The target is holo-[acyl-carrier-protein] synthase from Chloroflexota, the enzyme that attaches a phosphopantetheine arm to acyl carrier protein.

Target sequence: MLSTGVDLIQIARIEKAITRFGQRFLDRIYTPEEVRYSRRRASELAVRFAAKEAVSKALGVGMRVLSPHGIDWLDVEVLNEPGGKPFVILHNHAKHLAEKLGLEEWSISLSHDGGIAIAFVVASQSYPVPEGN

Starting sequence of the 65-residue minibinder: SMTAEELAELFKRYKDEGEITEEQFESLVEVLEEQLEANGGELTEDIVENIDMLLMIVILMNKNQ

Backbone model:
Amino acid sequence: MLSTGVDLIQIARIEKAITRFGQRFLDRIYTPEEVRYSRRRASELAVRFAAKEAVSKALGVGMRVLSPHGIDWLDVEVLNEPGGKPFVILHNHAKHLAEKLGLEEWSISLSHDGGIAIAFVVASQSYPVPEGN
Amino acid sequence: SMTAEELAELFKRYKDEGEITEEQFESLVEVLEEQLEANGGELTEDIVENIDMLLMIVILMNKNQ
């Protein structure tokens, strides 16, 4: 009924990657909208890094980095509603895989404290349509 | 300004320290070799930086630090 994914990452490790690689790192991992919302803050970028990995776990795959298998970083987009509530948009292979698995509803929660960023995702299958007349 | 040899030594060090797996090490070496062949045995600063960043991304995913 439910599929879940969770991931943690030290914010300092994301900050180090941003400091070393700048825009090259951001372009590889994040959409322009994610970067704009985050204002390049390491905490906001770290929760999104963790969220993309959490989505890959909920899909039962990994991230495509060194092999052709898995989903791409840009297949997962984490944005916010005007009030700050996060939500997930899936693209390309991640979207198609979620559809194949029947994972139609996605919920996400993000938090950071004490130098640690965490992301939780819950994906659910559609409710069975009652057999009717 | 890293050379190809220095990058390969860096990959090996991370493998020996448990930061990347043997499979990840082999894949990174393959990436390095492909870039050398594609560029006539040269590594530009852009190529070196991209490979170094790829290594960083792999390390971030492994959570061993």
């Amino acid at each position: 009924m439910l599929s879940t994914g969770v991931d943690l990452i030290q914010i300092a490790r994301i900050e180090k990657a941003i400091t070393r690689f700048g825009q090259r790192f951001l372009d590889r991992i994040y959409t322009p909208e994610e970067v704009r919302y985050s204002r390049r803050r390491a905490s906001e970028l770290a929760v999104r890094f963790a969220a993309k990995e959490a989505v890959s776990k909920a899909l039962g795959v990994g991230m495509r980095v060194l092999s052709p298998h898995g989903i791409d970083w840009l297949d997962v987009e984490v944005l916010n509603e005007p009030g700050g509530k996060p939500f997930v948009i899936l693209h390309n292979h991640a979207k198609h895989l979620a559809e194949k698995l029947g994972l139609e509803e996605w919920s996400i929660s993000l938090s950071h404290d004490g130098g640690i960023a965490i992301a939780f995702v819950v994906a659910s299958q559609s409710y069975p349509v009652p057999e009717g007349n | 300004s890293m050379t190809a040899e220095e990058l390969a030594e860096l990959f090996k060090r991370y493998k020996d320290e448990g930061e990347i797996t043997e499979e990840q090490f082999e894949s990174l070496v393959e990436v390095l070799e492909e870039q050398l062949e594609a560029n006539g045995g040269e590594l530009t600063e852009d190529i070196v930086e991209n490979i170094d960043m790829l290594l960083m991304i792999v390390i971030l995913m492994n959570k061993n630090q």

The target's site has a hydrophobic center, formed by Ile14, Phe21, Phe25, Ile29, Phe49 and Trp73 on helices, Ile9 on a strand, and Met63, Val65 and Leu66 on a loop. Around it lies a charged rim that includes Arg13, Arg20, Arg24, Arg28, Asp7 and Glu53. The binder lays its third helix across the center, while its second helix meets target Leu66 and its C-terminal tail lies near target Arg13.

All structures here are predicted, and designs are ranked by a computational score, not by experiment. Each edit is made on the best design so far and compared with it. In close-ups, the old side chain is gray, the new one orange and the target's residues blue.

## Trial 1: M53V

M53V ranked about the same and was not kept. Binder Met53, in the third helix, packs against target Phe21, Arg24, Phe25 and Arg28. The shorter valine reaches only Phe21 and Arg24, but binder Leu54 and Ile57 take up packing on target Arg28, which may offset the loss.

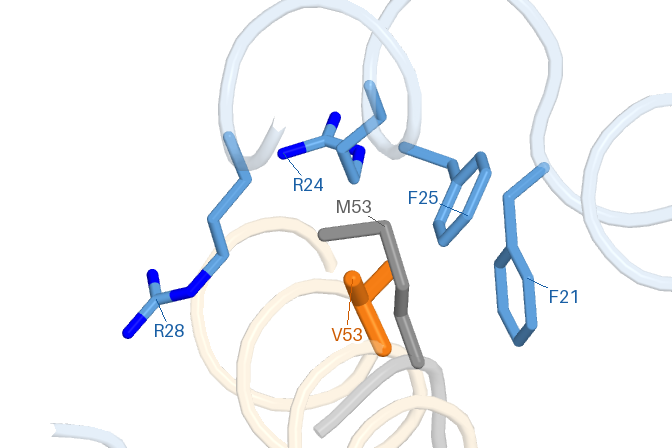
Binder M53V with target Phe21, Arg24, Phe25 and Arg28. Dashes in these pictures mark polar contacts in a single prediction; some don't hold up in repeat predictions, and the text doesn't count them.

## Trial 2: D46S and L60P

D46S with L60P ranked far worse and gave no confident pose. Binder Asp46 had formed a salt bridge with target Arg24, and Leu60 had packed among target Ile9, Arg13, Phe25 and Phe49. Serine removes the charge, while proline lacks the backbone amide hydrogen that a helix uses. A disrupted third helix is plausible, but the two effects cannot be separated.

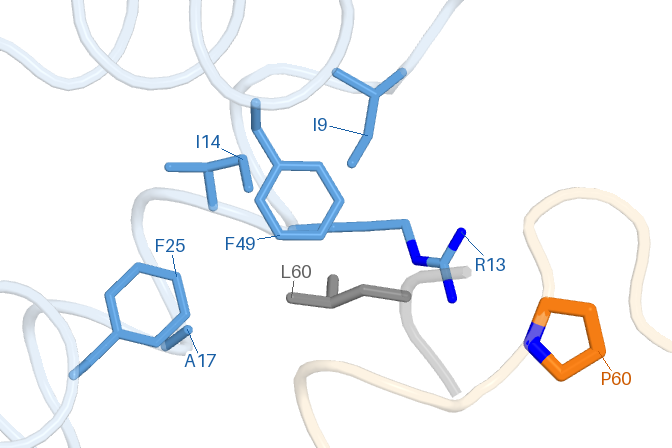
Binder L60P, laid onto the earlier design's pose, with target Ile9, Arg13, Ile14, Ala17, Phe25 and Phe49.

## Trial 3: L60D

L60D ranked worse. The aspartate forms a salt bridge with target Arg13 but gives up leucine's packing on target Ile9, Phe25 and Phe49. Contacts shift elsewhere too: binder Glu34 pairs with target Arg64, while binder Ser27 and Leu28 leave target Leu66. The new ion pairs apparently do not repay the cost of putting a charge in a largely hydrophobic pocket.

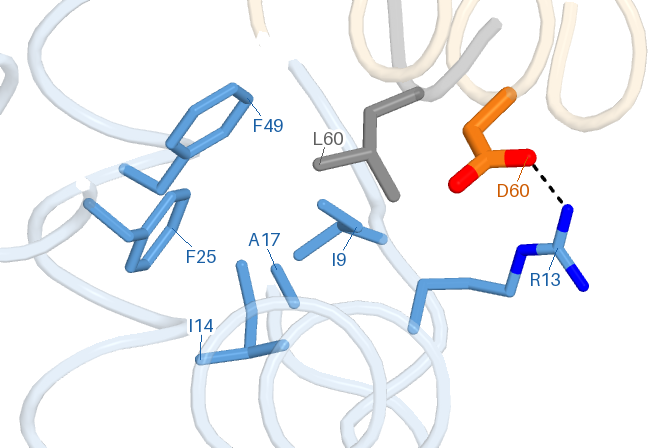
Binder L60D with target Ile9, Arg13, Ile14, Ala17, Phe25 and Phe49.

## Trial 4: Q65D

Q65D ranked about the same and was not kept. The binder's terminal Gln65 packs on target Arg13, whereas aspartate only grazes target Asp7 and Lys57. Neighboring binder Asn64 gains a hydrogen bond to target Glu53, so the tail seems to exchange one modest contact for another.

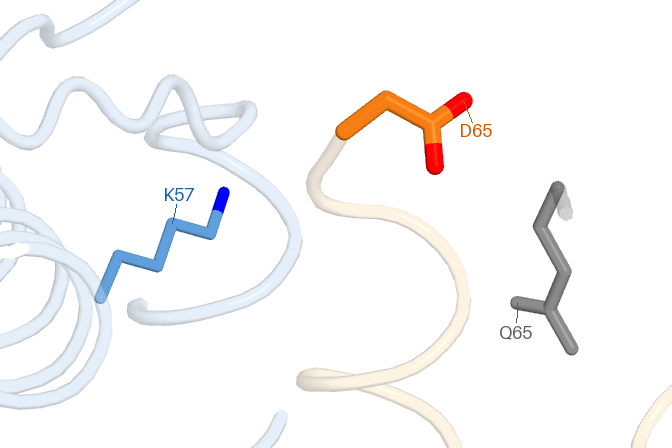
Binder Q65D with target Lys57, the old binder laid onto the new pose.

## Trial 5: L28K and D52N

L28K with D52N ranked far worse, with no confident pose. Binder Leu28, in the second helix, had packed on target Leu66, and binder Asp52 had paired with target Arg20 and rested on Phe21. Lysine brings charge to a hydrophobic contact, and asparagine cannot form the salt bridge. Either change, or both, could be responsible.

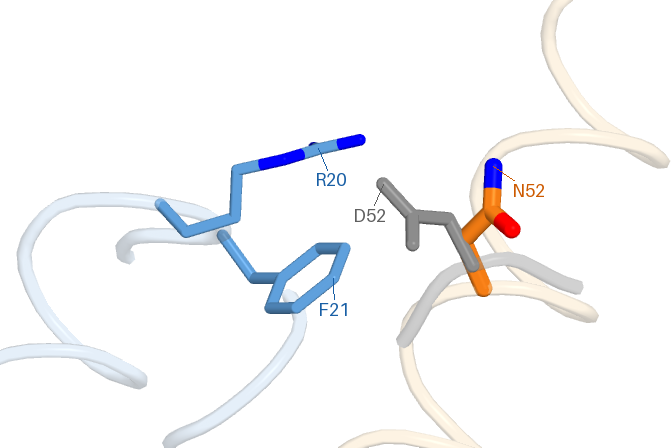
Binder D52N with target Arg20 and Phe21.

## Trial 6: I57K

I57K ranked far worse. Binder Ile57 points from the third helix toward target Ile29, Val65 and Trp73. Lysine still packs on Ile29 and Trp73, and binder Val58 picks up target Val65, so the contacts change little. The likelier cost is burial of a positive charge, which must shed water to sit among nonpolar side chains.

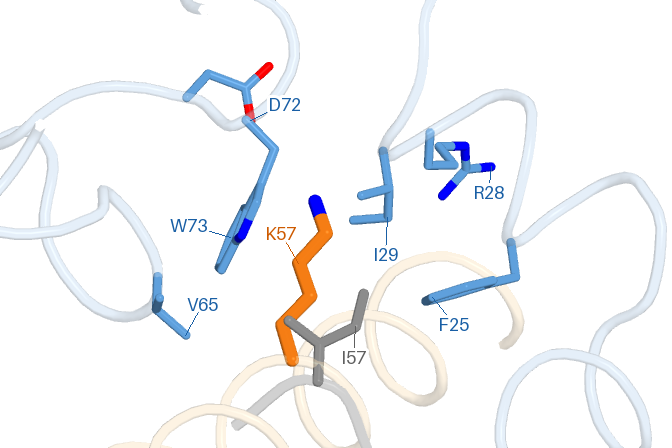
Binder I57K with target Phe25, Arg28, Ile29, Val65, Asp72 and Trp73.

## Trial 7: E49Q

E49Q ranked better and became the running best. Binder Glu49, early in the third helix, packed on target Phe21 and Arg24 and formed a salt bridge with the latter. Glutamine, similar in size but neutral, keeps only the packing on Arg24. The contacts do not explain the improvement, although the bridge may have been dispensable because binder Asp46 already pairs with that arginine.

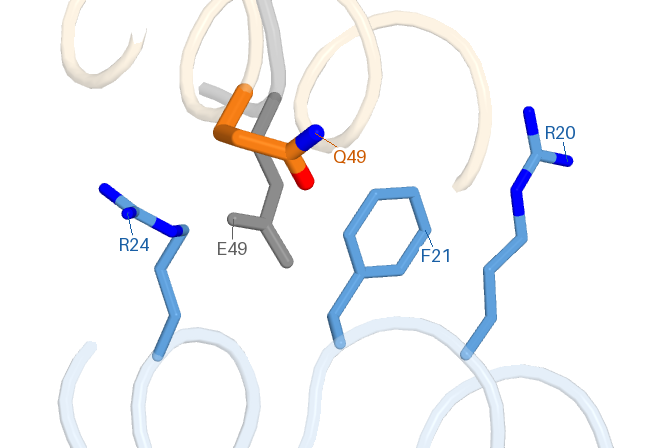
Binder E49Q with target Arg20, Phe21 and Arg24.

## Trial 8: Q24R and K63M

Q24R with K63M ranked far worse. In the running best, binder Gln24 barely touches target Leu66, and arginine in its place makes no steady contact. At binder position 63, lysine and methionine both merely brush target Arg13. The larger losses are remote: binder Leu28 leaves target Leu66, and binder Asp46 and Asn50 lose their polar links to target Arg24. This suggests a shifted pose, which cannot be assigned to either edit alone.

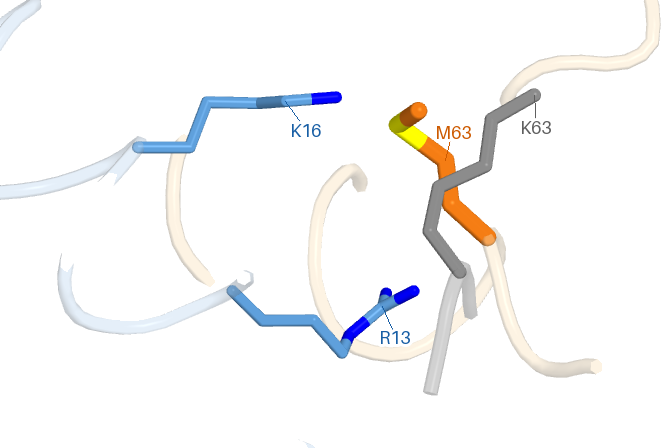
Binder K63M with target Arg13 and Lys16, the old binder laid onto the new pose.

## Trial 9: I57W

I57W ranked far worse and yielded no confident pose. Binder Ile57 now sits against target Phe25, Ile29, Val65 and Trp73, and that enclosure probably has no room for an indole ring. Taken with I57K, the result suggests that this position needs a side chain that is both nonpolar and compact.

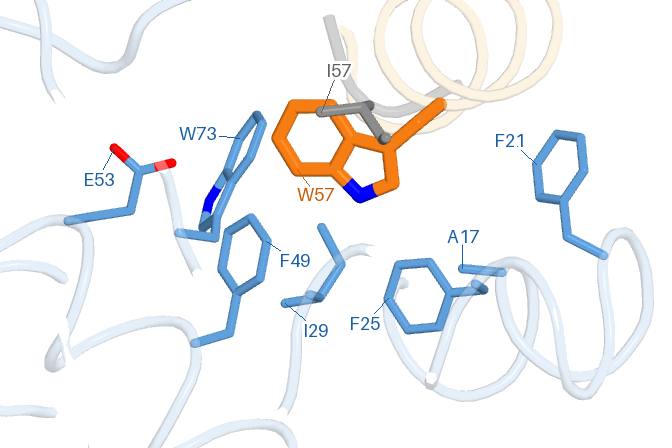
Binder I57W with target Ala17, Phe21, Phe25, Ile29, Phe49, Glu53 and Trp73.

## Trial 10: D46L

D46L ranked worse. Binder Asp46, near the start of the third helix, forms a salt bridge with target Arg24. Leucine hardly touches that arginine, and binder Gln49 stops packing on it as well. With position 49 already neutral, this edit removes the arginine's remaining salt bridge to the binder, a likely reason for the drop.

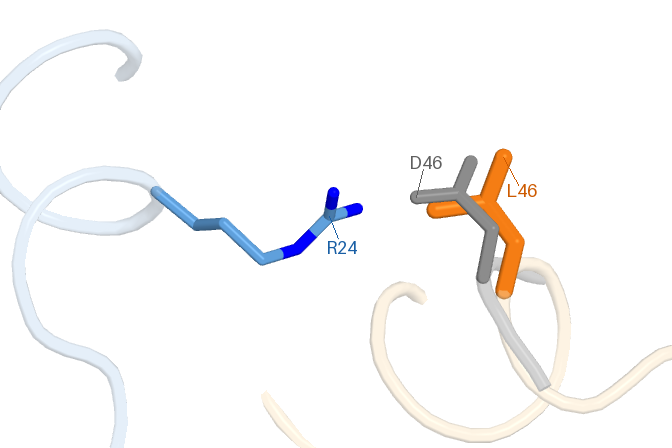
Binder D46L with target Arg24.

## Trial 11: D52L

D52L ranked better and was kept. Binder position 52 loses its salt bridge with target Arg20 but still packs on target Phe21, and binder Gln49 gains a hydrogen bond to Arg20. Leucine probably suits the aromatic ring better than a carboxylate does. The same substitution ranked lower at position 46, where the only partner was an arginine.

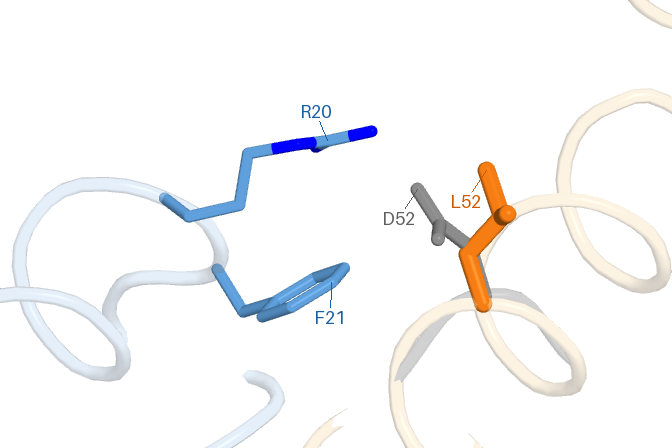
Binder D52L with target Arg20 and Phe21.

## Trial 12: M56W and L60M

M56W with L60M ranked worse. Binder Trp56 keeps methionine's contacts with target Lys16, Ala17 and Phe21 and adds Arg20, while binder Met60 misses target Phe25, which leucine reached. Binder Gln49, Leu52 and Leu28 also lose their contacts with target Arg20, Phe21 and Leu66, respectively. The tryptophan may crowd its neighbors, or the methionine may fill its pocket less well, but this pairing cannot tell them apart.

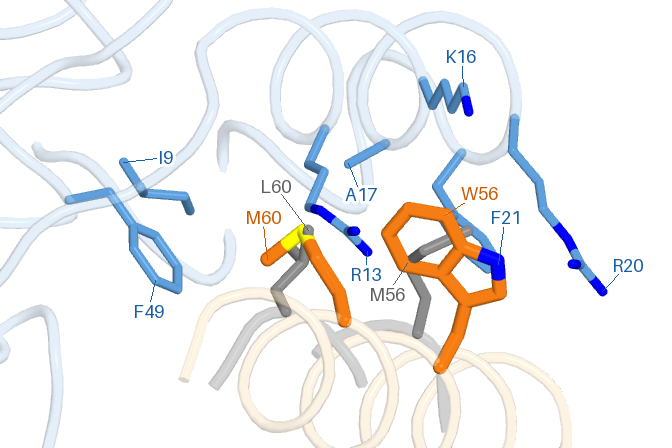
Binder L60M and M56W with target Ile9, Arg13, Lys16, Ala17, Arg20, Phe21 and Phe49.

## Trial 13: S27Q

S27Q ranked about the same and was not kept. Binder Ser27, in the second helix, packs on target Leu66, and glutamine does likewise. The longer side chain finds no new partner, consistent with an edge position that accepts polar residues of different sizes.

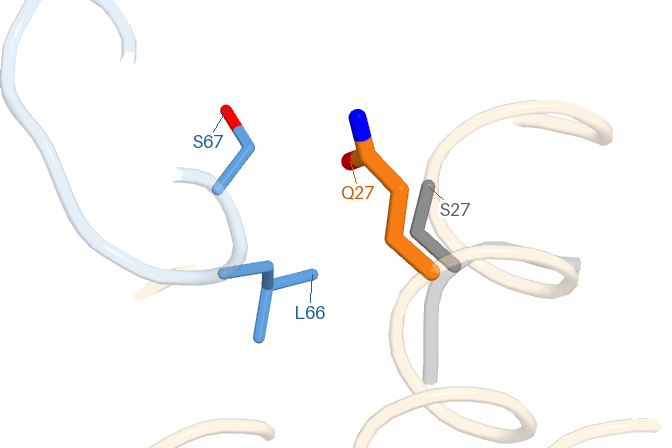
Binder S27Q with target Leu66 and Ser67.

## Trial 14: L54K and N64S

L54K with N64S ranked better and became the running best. Binder Leu54 had only grazed target Arg28, Val65 and Leu66. Lysine packs on Val65 and Leu66 and hydrogen-bonds to the Val65 backbone, although it comes close to the like charge of Arg28.

In the tail, binder Asn64 had no steady contact, whereas serine hydrogen-bonds to target Asp7 and Glu53 and packs on Ile9. Binder Gln65 adds backbone hydrogen bonding with target Leu8 and Lys57. Against this, binder Ile59 loses its backbone hydrogen bond to target Arg13, and binder Lys63 approaches that positive charge. The new contacts plausibly outweigh these costs, but neither edit can be credited alone.

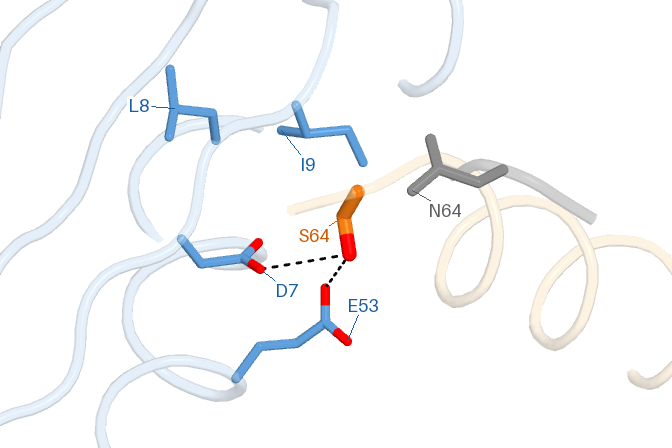
Binder N64S with target Asp7, Leu8, Ile9 and Glu53, the old binder laid onto the new pose.

## Trial 15: N50E

N50E ranked about the same and was not kept. The hydrogen bond from binder Asn50 to target Arg24 becomes a salt bridge. Binder Asp46 already supplies a countercharge and, as at position 49, a second carboxylate seems to offer no advantage.

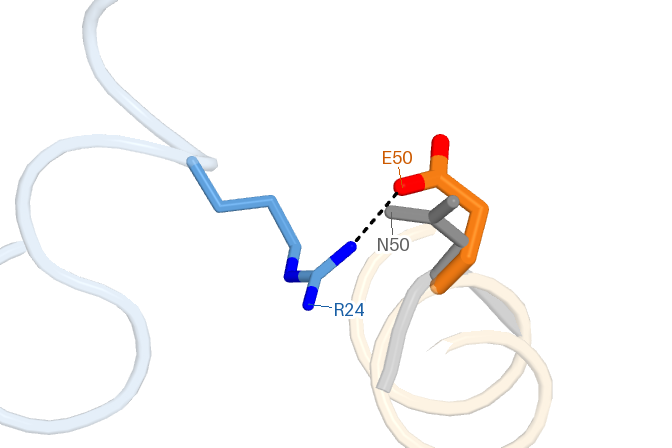
Binder N50E with target Arg24.

## Trial 16: Q24F

Q24F ranked far worse. At this position in the binder's second helix, glutamine and phenylalanine both barely touch target Leu66, so the direct contacts explain little. However, binder Lys54 loses its hydrogen bond and packing with target Val65, and binder Val58 leaves Val65 too. The ring may disturb how the two helices sit against the target's loop.

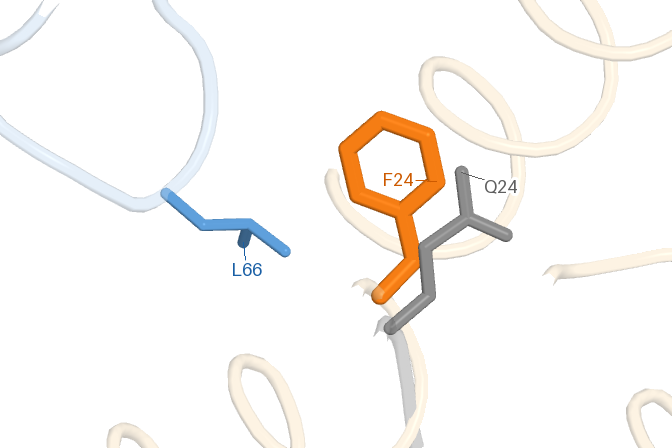
Binder Q24F with target Leu66.

## Trial 17: Q49Y

Q49Y ranked worse. Binder Gln49 packs on target Arg24, and tyrosine keeps this contact while also packing on target Phe21 and hydrogen-bonding to its backbone. These additions do not explain the decline. Both glutamate and tyrosine touched more of the target here than glutamine, yet both ranked below it.

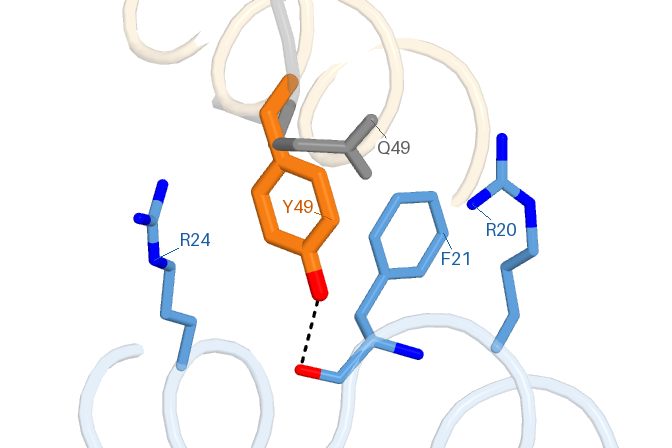
Binder Q49Y with target Arg20, Phe21 and Arg24.

## Trial 18: M56I

M56I ranked worse. Both side chains pack on target Phe21, and binder Lys54 is no longer close to the like charge of target Arg28, so the contacts reveal no penalty. One possibility is that flexible methionine fits against the ring better than the stiffer, beta-branched isoleucine.

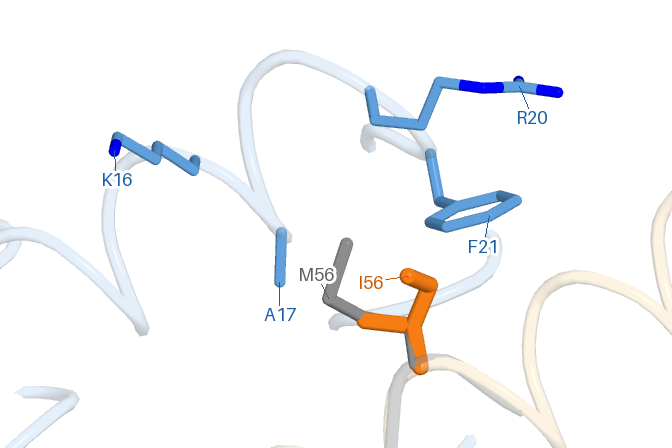
Binder M56I with target Lys16, Ala17, Arg20 and Phe21.

## The resulting design

The overall best is the design from Trial 14, carrying E49Q, D52L, L54K and N64S. It ranked far better than the start, and its interface is confidently predicted.

Final sequence: SMTAEELAELFKRYKDEGEITEEQFESLVEVLEEQLEANGGELTEDIVQNILMKLMIVILMNKSQ

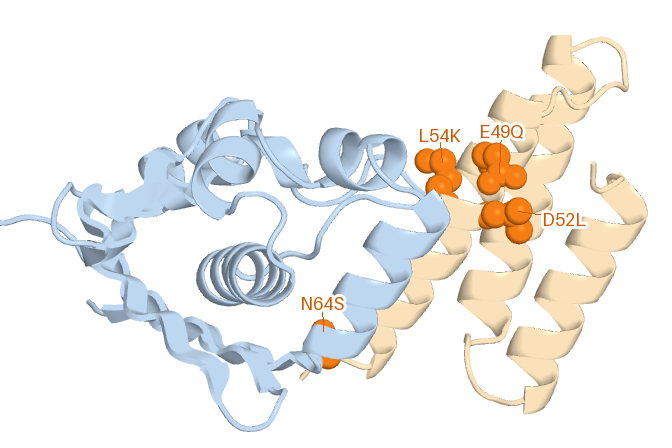
The whole final complex, with the target pale blue, the binder pale orange and the side chains that differ from the start as orange spheres.

## What this target wants from a binder

The predictions favor a helix that presents medium-sized nonpolar side chains to the center of the site. Binder Ile57 fits among target Phe25, Ile29, Val65 and Trp73, and binder Leu60 among target Arg13, Ile14, Phe25 and Phe49. Binder Leu52, Met53 and Met56 cover target Phe21, with valine tolerated at 53 and methionine preferred over isoleucine at 56. Binder Leu28, Val58 and Met61 extend the packing to the target's loop.

At the rim, the favored pattern is one carboxylate, binder Asp46, facing target Arg24, supported by neutral Gln49 and by asparagine or glutamate at 50. Binder Lys54 and Ser64 were favored as a pair, offering hydrogen bonds to the target's Val65 backbone and to its Asp7 and Glu53, respectively.

The rankings argue against charge at binder positions 57 and 60, aromatic rings at 24, 49 and 57, and a nonpolar residue at 46. Proline in the third helix and lysine at 28 are also suspect, although each was tried only alongside another edit. Extra salt bridges and larger side chains did not reliably help: the predictions favor a well-fitted hydrophobic center with a few well-placed polar groups around it.